# Nanobody variants against a Bacillota cupin domain-containing protein

Target, a cupin domain-containing protein from Bacillota: MEIVKKEHFFDGAGHVIFKHLLTNEQLNEKCRVYAEVTLEPGCEIGYHVHHGDAETFYILSGEGEFNDNGTVRIIKKGDVTYTPSNVGHSLINKGSANLVLMALIIYD

Starting nanobody, numbered sequentially rather than by an antibody scheme: QLQLVESGGGLVQAGGSLRLSCTASGSGYTMGWFRQGPGKEREFVAVIGSSGGSTYYVDSVKGRFTISRDNAKNTLYLQMNSLKSEDTAVYYCAAYEEGEYGFPYWGKGTRVTVSS

The two are predicted to dock like this:
């Protein structure tokens, strides 16, 4: 299990903290990413487009502003997002508590 | 750090074909092609999984371009058929390994010019 901090992730504000739950050997080309992700207040996963894979967020705690292919909505604990290939998304924590989510990226 | 070196670019007439190559300094990467036409933003073209089984293409090249790889040589290919003037661009090889977002590794590009 590896903890990684990415500054200005996809040109987003602040940083993103990833807790990678599986090693590359365990991922075994079955999925691209399986991680617990933390966005501290003001931090952002910047807008990006998926190419040949799709991403799901499952929100564990906190809330965030999710840009779903240009449509913005609030997501919170228990919510699930799905962004297919050739679609873009972003997520920003504009609140005062940590936003914690599970991220899964599956290949097409 | 992974190094990616493209080759095979050149001048070709519309309707013609060209094959691009990209040699990687390491193995185990998902690899793909992006391109940047004159005055345009860089755009995705195609990607192929590290084992070579899974491919994905932008709609504008489906049926004309084929991405493939030879893992024994750590080499990525893009076969471009039925070329059009709008395919004129610098073509970039790009790569990532599992656990990485986006494409953190890039070549310097190879220029393709499609003339009438």
């Amino acid at each position: 299990m590896e903890i990684v901090k990415k500054e200005h992730f996809f040109d987003g504000a602040g940083h993103v903290i990833f807790k990678h739950l599986l090693t590359n050997e365990q991922l075994n080309e079955k999925c691209r990413v399986y991680a617990e992700v933390t966005l501290e207040p003001g931090c952002e996963i910047g807008y990006h487009v998926h190419h040949g894979d799709a991403e799901t967020f499952y929100i564990l705690s906190g809330e965030g502003e999710f840009n779903d292919n240009g449509t913005v909505r609030i997501i919170k604990k228990g919510d699930v997002t799905y962004t297919p290939s050739n679609v873009g998304h972003s997520l920003i924590n504009k609140g005062s508590a940590n936003l914690v989510l599970m991220a899964l990226i599956i290949y097409d | 750090q992974l190094q990616l070196v493209e080759s095979g670019g050149g001048l070709v007439q519309a309707g013609g074909s060209l094959r691009l190559s990209c040699t990687a300094s390491g193995s185990g990467y998902t690899m793909g092609w992006f391109r940047q036409g004159p005055g345009k933003e860089r755009e995705f073209v195609a990607v192929i999984g590290s084992s070579g089984g899974s491919t994905y293409y932008v709609d504008s090249v489906k049926g004309r371009f084929t991405i493939s790889r030879d893992n024994a040589k750590n080499t990525l290919y893009l076969q471009m058929n039925s070329l059009k003037s709008e395919d004129t661009a610098v073509y970039y090889c790009a790569a990532y390994e599992e656990g990485e977002y986006g494409f953190p590794y890039w070549g310097k590009g190879t220029r393709v010019t499609v003339s009438s």

All structures and effects described here were predicted rather than measured, and real binding may differ.

1. Gly99→Arg, in the nanobody's CDR3 loop, was favored by the calculation. Glycine had offered only a main-chain hydrogen bond to target Arg32. Arginine kept it, formed a salt bridge with target Glu2, hydrogen-bonded to target Asn24 and lay against target His20 and Leu27. Binder Glu98 also shifted its packing from target Glu29 to Tyr107. A long side chain with a charged tip apparently suited this partly nonpolar, partly acidic patch, and the mutant became the baseline.

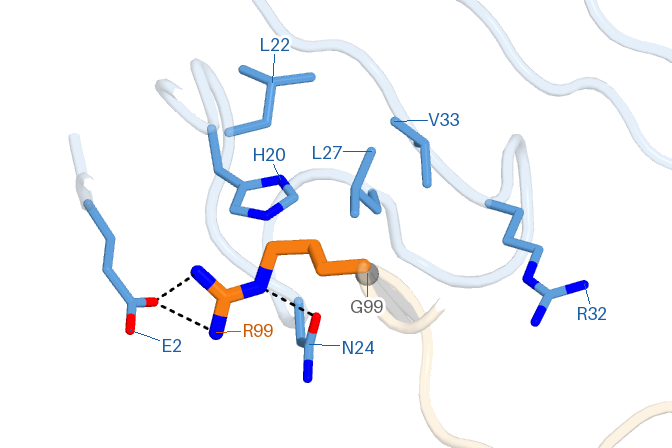
Gly99→Arg, with the old residue in gray, the new in orange, and target residues including Glu2, His20, Asn24 and Leu27 in blue. Here and below, any dashes link polar atoms that lie close in one sampled model; the text counts only contacts that most of the models share.

2. Tyr96→Trp, near the start of CDR3, gave a far lower predicted affinity than the baseline. Tyrosine had rested against target Arg32, whereas the mutant could not be placed reliably on the target. The larger indole may not have fitted the space available.

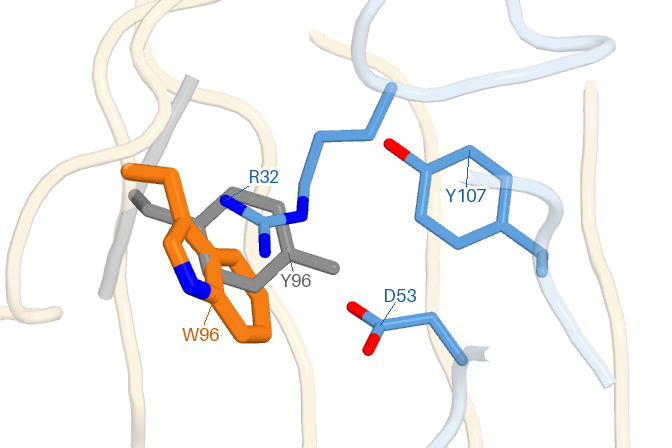
Tyr96→Trp with target Arg32, Asp53 and Tyr107.

3. Gly102→Lys, later in CDR3, was strongly disfavored by the calculation. The glycine backbone had hydrogen-bonded to target Arg32, and no dependable complex emerged with lysine. Crowding, a changed loop shape or a positive charge beside that arginine could each have contributed.

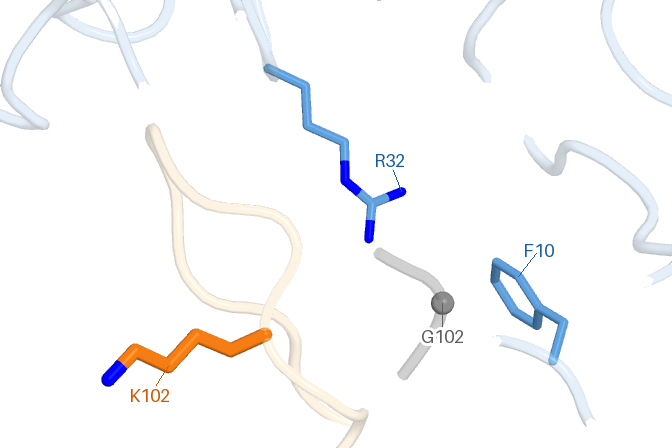
Gly102→Lys laid onto the baseline's pose, with target Phe10 and Arg32.

4. Gly102→Tyr underperformed badly in silico. This uncharged replacement also left the binding mode uncertain, so charge alone could not explain both swaps. More probably, the backbone bond to target Arg32 depended on glycine's small size or conformational freedom.

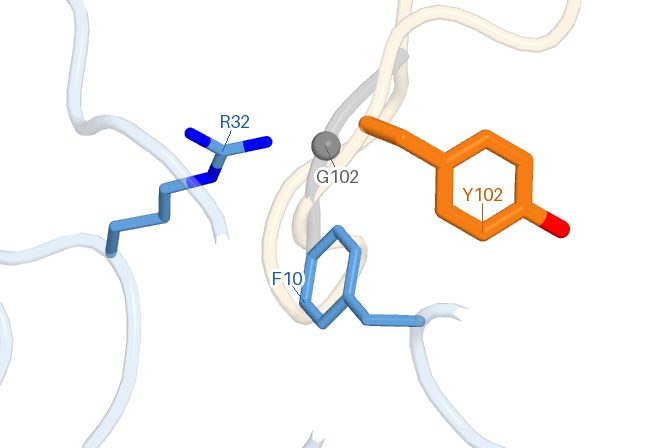
Gly102→Tyr beside target Phe10 and Arg32.

5. Glu97→Gly, also in CDR3, was predicted to diminish binding sharply. Glutamate had only grazed target Asn24, and glycine made no lasting contact. Neighboring binder Glu98, however, lost its hydrogen bond and packing with target Tyr107. New contacts from binder Tyr56 to target Asn86 and from binder Arg99 to the backbone of target Leu22 did not compensate. Glycine may have loosened the loop that positioned Glu98.

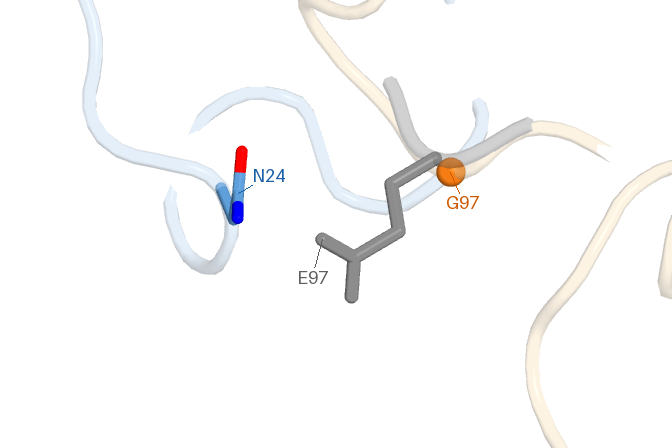
Glu97→Gly with target Asn24.

6. Arg99→Lys lowered predicted affinity greatly. Lysine retained the salt bridge to target Glu2, the packing against His20 and Leu27 and the main-chain bond to Arg32. It touched target Asn24 without hydrogen-bonding to it, and binder Glu98 no longer packed against target Tyr107. Positive charge thus seemed insufficient without arginine's broad, hydrogen-donating guanidinium group.

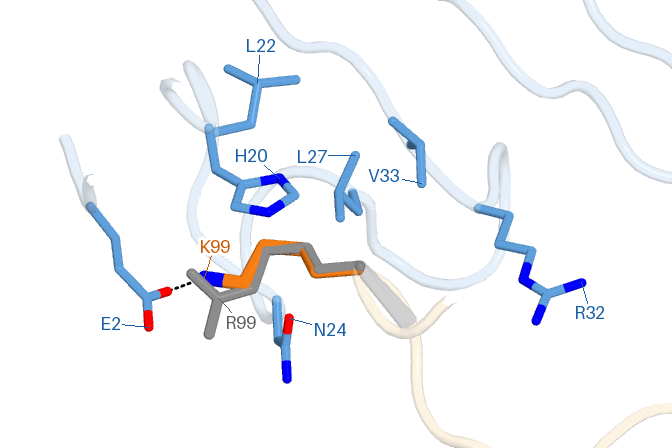
Arg99→Lys among target Glu2, His20, Asn24, Leu27 and Arg32.

7. The calculation strongly disfavored Glu100→Trp, in the middle of CDR3. Glutamate had engaged target Arg32 through its backbone alone, and the mutant yielded no trustworthy bound arrangement. That contact did not explain the side-chain preference, although a bulky ring might have disturbed the loop.

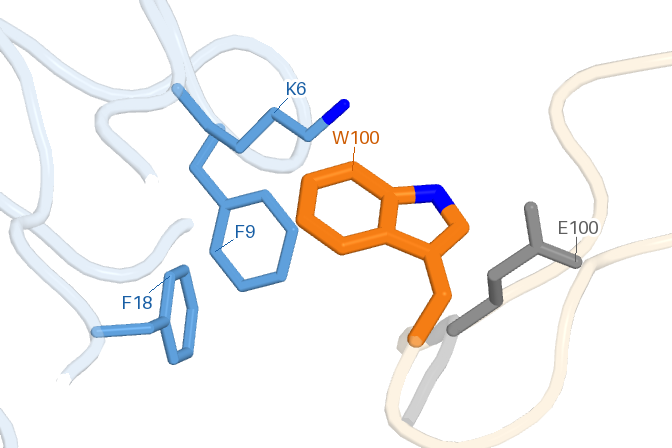
Glu100→Trp with target Lys6, Phe9 and Phe18.

8. Tyr56→Asp, at the end of the CDR2 region, underperformed by a wide margin in silico. Tyrosine had lain against target Gly52 and Asp108. Aspartate still touched Gly52 and gained hydrogen bonds to target Ser85 and Asn86, but brought its negative charge close to Asp108. Repulsion and the loss of aromatic surface probably outweighed the new bonds.

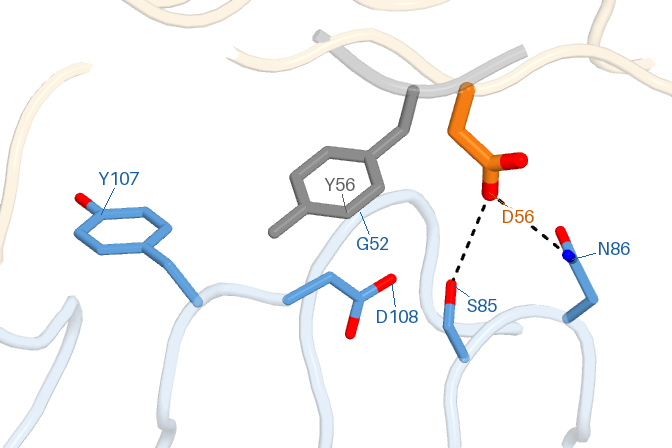
Tyr56→Asp near target Gly52, Ser85, Asn86 and Asp108.

9. Predicted affinity was lower with the CDR3 swap Glu98→Val. Glutamate had hydrogen-bonded to target Tyr107 and the backbone of target Glu29, while packing against target Leu27 and Tyr107. Valine merely touched target Asn24 and Leu27, and binder Tyr56 picked up a contact with target Asn86. This packing seemed a poor substitute for the carboxylate's hydrogen bonds.

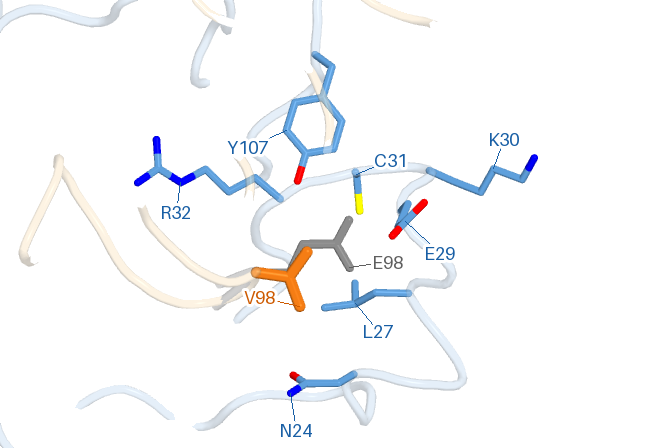
Glu98→Val with target Asn24, Leu27, Glu29 and Tyr107.

10. Gly49→Thr, in CDR2, was predicted to boost binding. Glycine had made no persistent contact, whereas threonine nestled against target Glu29 and Tyr107. Binder Ser50 now bonded to Glu29 through its backbone instead of its side chain, and binder Ser54 gained a hydrogen bond to the backbone of target Asp108. The small branched residue probably filled a gap and settled the loop. The swap joined Arg99 in the baseline.

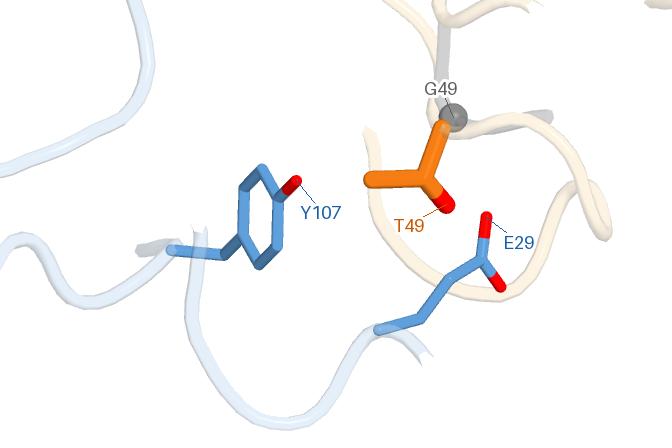
Gly49→Thr beside target Glu29 and Tyr107.

11. Arg99→Tyr was heavily disfavored by the calculation relative to the new baseline. Arginine had linked target Glu2, His20, Asn24 and Leu27, but with tyrosine no convincing complex formed. A rigid, neutral ring could not supply the salt bridge and presumably fitted the patch poorly.

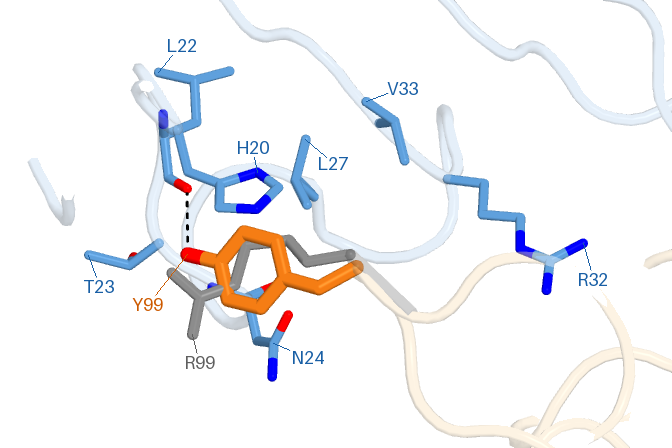
Arg99→Tyr among target His20, Leu22, Asn24 and Leu27.

12. Ser50→Val, in CDR2, outperformed the baseline in silico. Both residues made the same backbone hydrogen bond to target Glu29, so the contacts did not explain the gain. With the serine hydroxyl no longer bonding to the target, a β-branched residue may have served better by steadying the loop. Val50 was carried forward with Thr49 and Arg99.

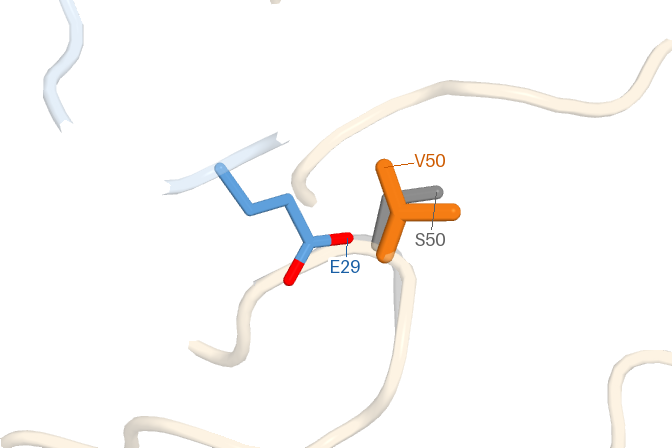
Ser50→Val with target Glu29.

13. With Ser54→Glu, further along CDR2, predicted affinity was much lower. Serine's hydrogen bond to the backbone of target Asp108 gave way to a glancing contact. Binder Tyr56 took up a bond to that backbone and shifted from target Ser85 to Tyr107, while binder Tyr96 lost touch with Tyr107. A longer, acidic side chain was probably unwelcome beside the target's aspartate.

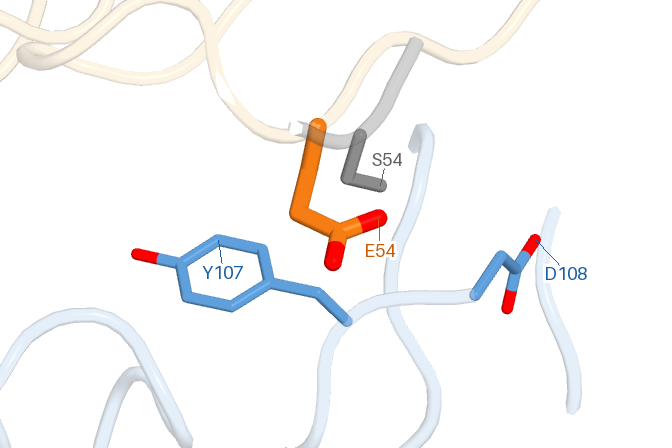
Ser54→Glu near target Tyr107 and Asp108.

14. Arg99→Leu was predicted to diminish binding severely. The mutant had no well-defined position on the target. Leucine could in principle have mimicked arginine's packing against target His20 and Leu27, but not its polar bonds to target Glu2 and Asn24. Together with the lysine and tyrosine mutants, this suggested that reach, charge and hydrogen bonding were needed in combination.

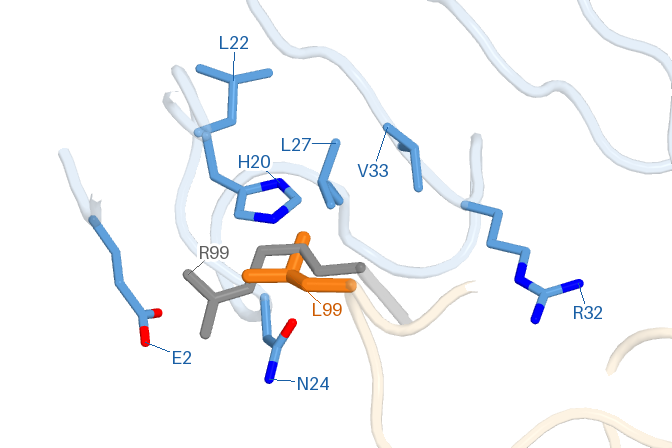
Arg99→Leu with target Glu2, His20, Asn24 and Leu27.

15. The CDR2 mutant Ser51→Tyr markedly underperformed in silico. Serine had hydrogen-bonded to target Glu29 through both its backbone and its hydroxyl. Tyrosine kept the backbone bond, but its side chain only leaned on Glu29. Although binder Gly53 added a backbone bond to the same glutamate, a short, well-placed hydroxyl appeared to matter more.

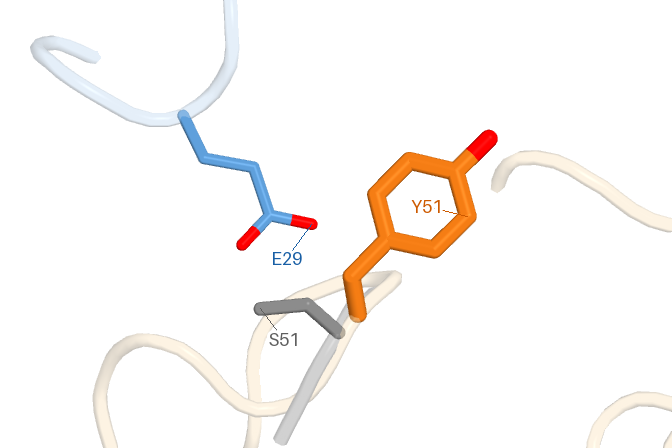
Ser51→Tyr beside target Glu29.

16. Tyr96→Arg was strongly disfavored by the calculation. In this baseline, tyrosine contacted target Arg32 and Tyr107. Arginine kept only the Arg32 contact, placing like charges together. Despite some new contacts elsewhere, binder Phe34, Ser54 and Glu98 lost interactions with target His51, Asp108 and Leu27, respectively, and Glu98 came near the similarly charged target Glu29. Repulsion may have unsettled the wider interface.

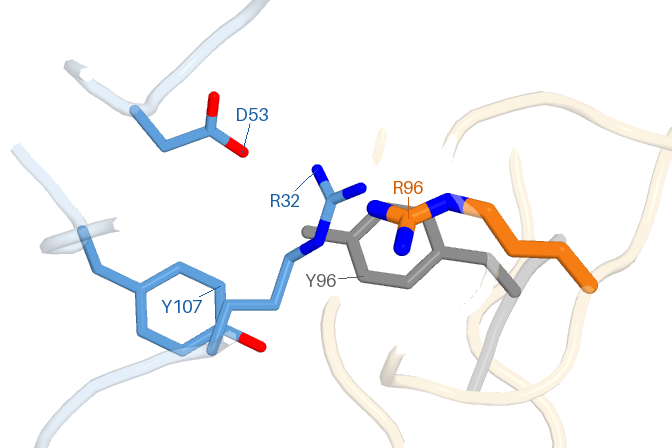
Tyr96→Arg with target Arg32, Asp53 and Tyr107.

17. Predicted affinity was far lower for Tyr96→Asp. Aspartate might have paired with target Arg32, yet no reliable complex was obtained once the ring that met target Arg32 and Tyr107 was gone. Since larger, positive and negative replacements all fared poorly, the site seemed to prefer a neutral ring of tyrosine's size.

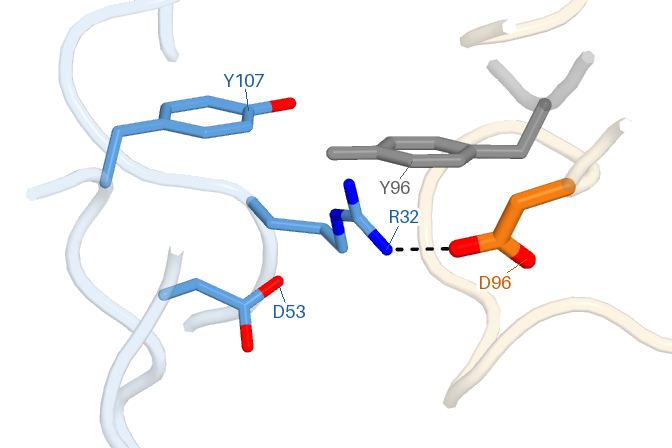
Tyr96→Asp near target Arg32, Asp53 and Tyr107.

18. Tyr56→Arg was predicted to diminish binding substantially. Tyrosine had rested against target Gly52 and Ser85, while arginine touched target Gly52, Tyr107 and Asp108 without forming a salt bridge. Binder Thr49 and Tyr96 lost contact with Tyr107, and binder Ser54 lost its bond to Asp108, although CDR3 gained contacts with target Leu22 and Asn24. As with aspartate, a charged group seemed unable to replace the ring's fit.

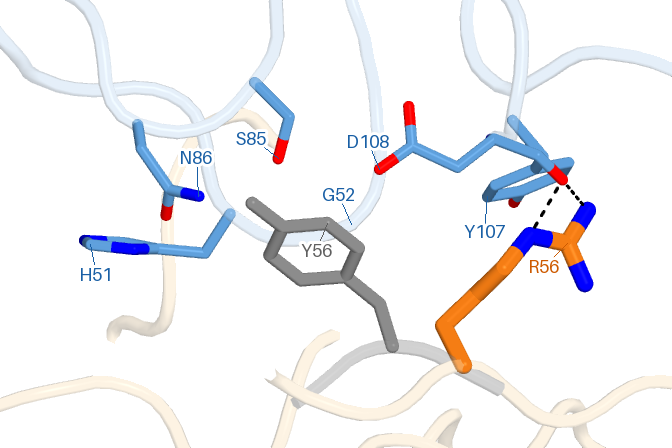
Tyr56→Arg among target Gly52, Ser85, Tyr107 and Asp108.

The best design of the series carried Gly49→Thr/Ser50→Val/Gly99→Arg, and its predicted affinity was far higher than that of the starting nanobody. Its interface was modelled with confidence.

Final sequence: QLQLVESGGGLVQAGGSLRLSCTASGSGYTMGWFRQGPGKEREFVAVITVSGGSTYYVDSVKGRFTISRDNAKNTLYLQMNSLKSEDTAVYYCAAYEEREYGFPYWGKGTRVTVSS

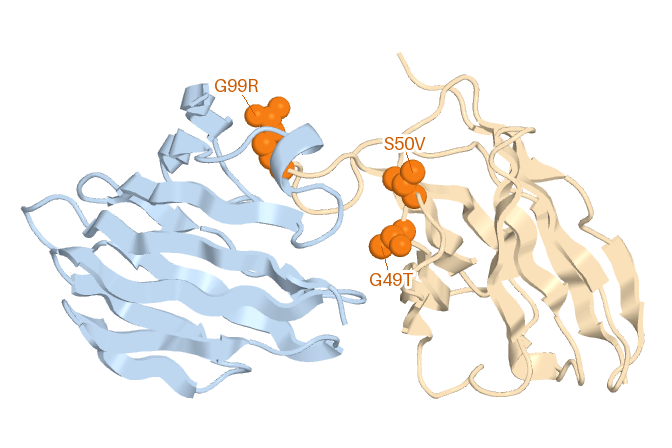
The whole final complex, with the target in pale blue, the nanobody in pale orange and the side chains of Thr49, Val50 and Arg99 as orange spheres.

Against this target, the predictions favored a CDR3 that held target Arg32 through the backbone of binder positions 99, 100 and 102. Position 99 called for arginine, which reached target Glu2 and Asn24 while lying across His20 and Leu27. Tyrosine was preferred at 96, against target Arg32 and Tyr107, and glutamate at 98, bonded to target Tyr107 and the Glu29 backbone. Binder Tyr101 sat among target Phe9, Phe10, Phe18, Val33 and Ile105 and hydrogen-bonded to target Glu55, while binder Phe34, Phe44 and Phe103 gathered around target His51. These binder aromatics were never varied, so their importance was inferred from the modelled structure alone.

Around CDR2, the predictions favored compact residues facing target Glu29, Tyr107 and Asp108: threonine at 49, valine at 50 and serine hydroxyls at 51 and 54, followed by a tyrosine ring at 56 against target Gly52 and Ser85. They argued against added bulk at binder positions 51, 96, 100 and 102, either charge at 56 or 96, an acid at 54, glycine at 97 and valine at 98. At 99, even a swap as conservative as lysine was one to avoid.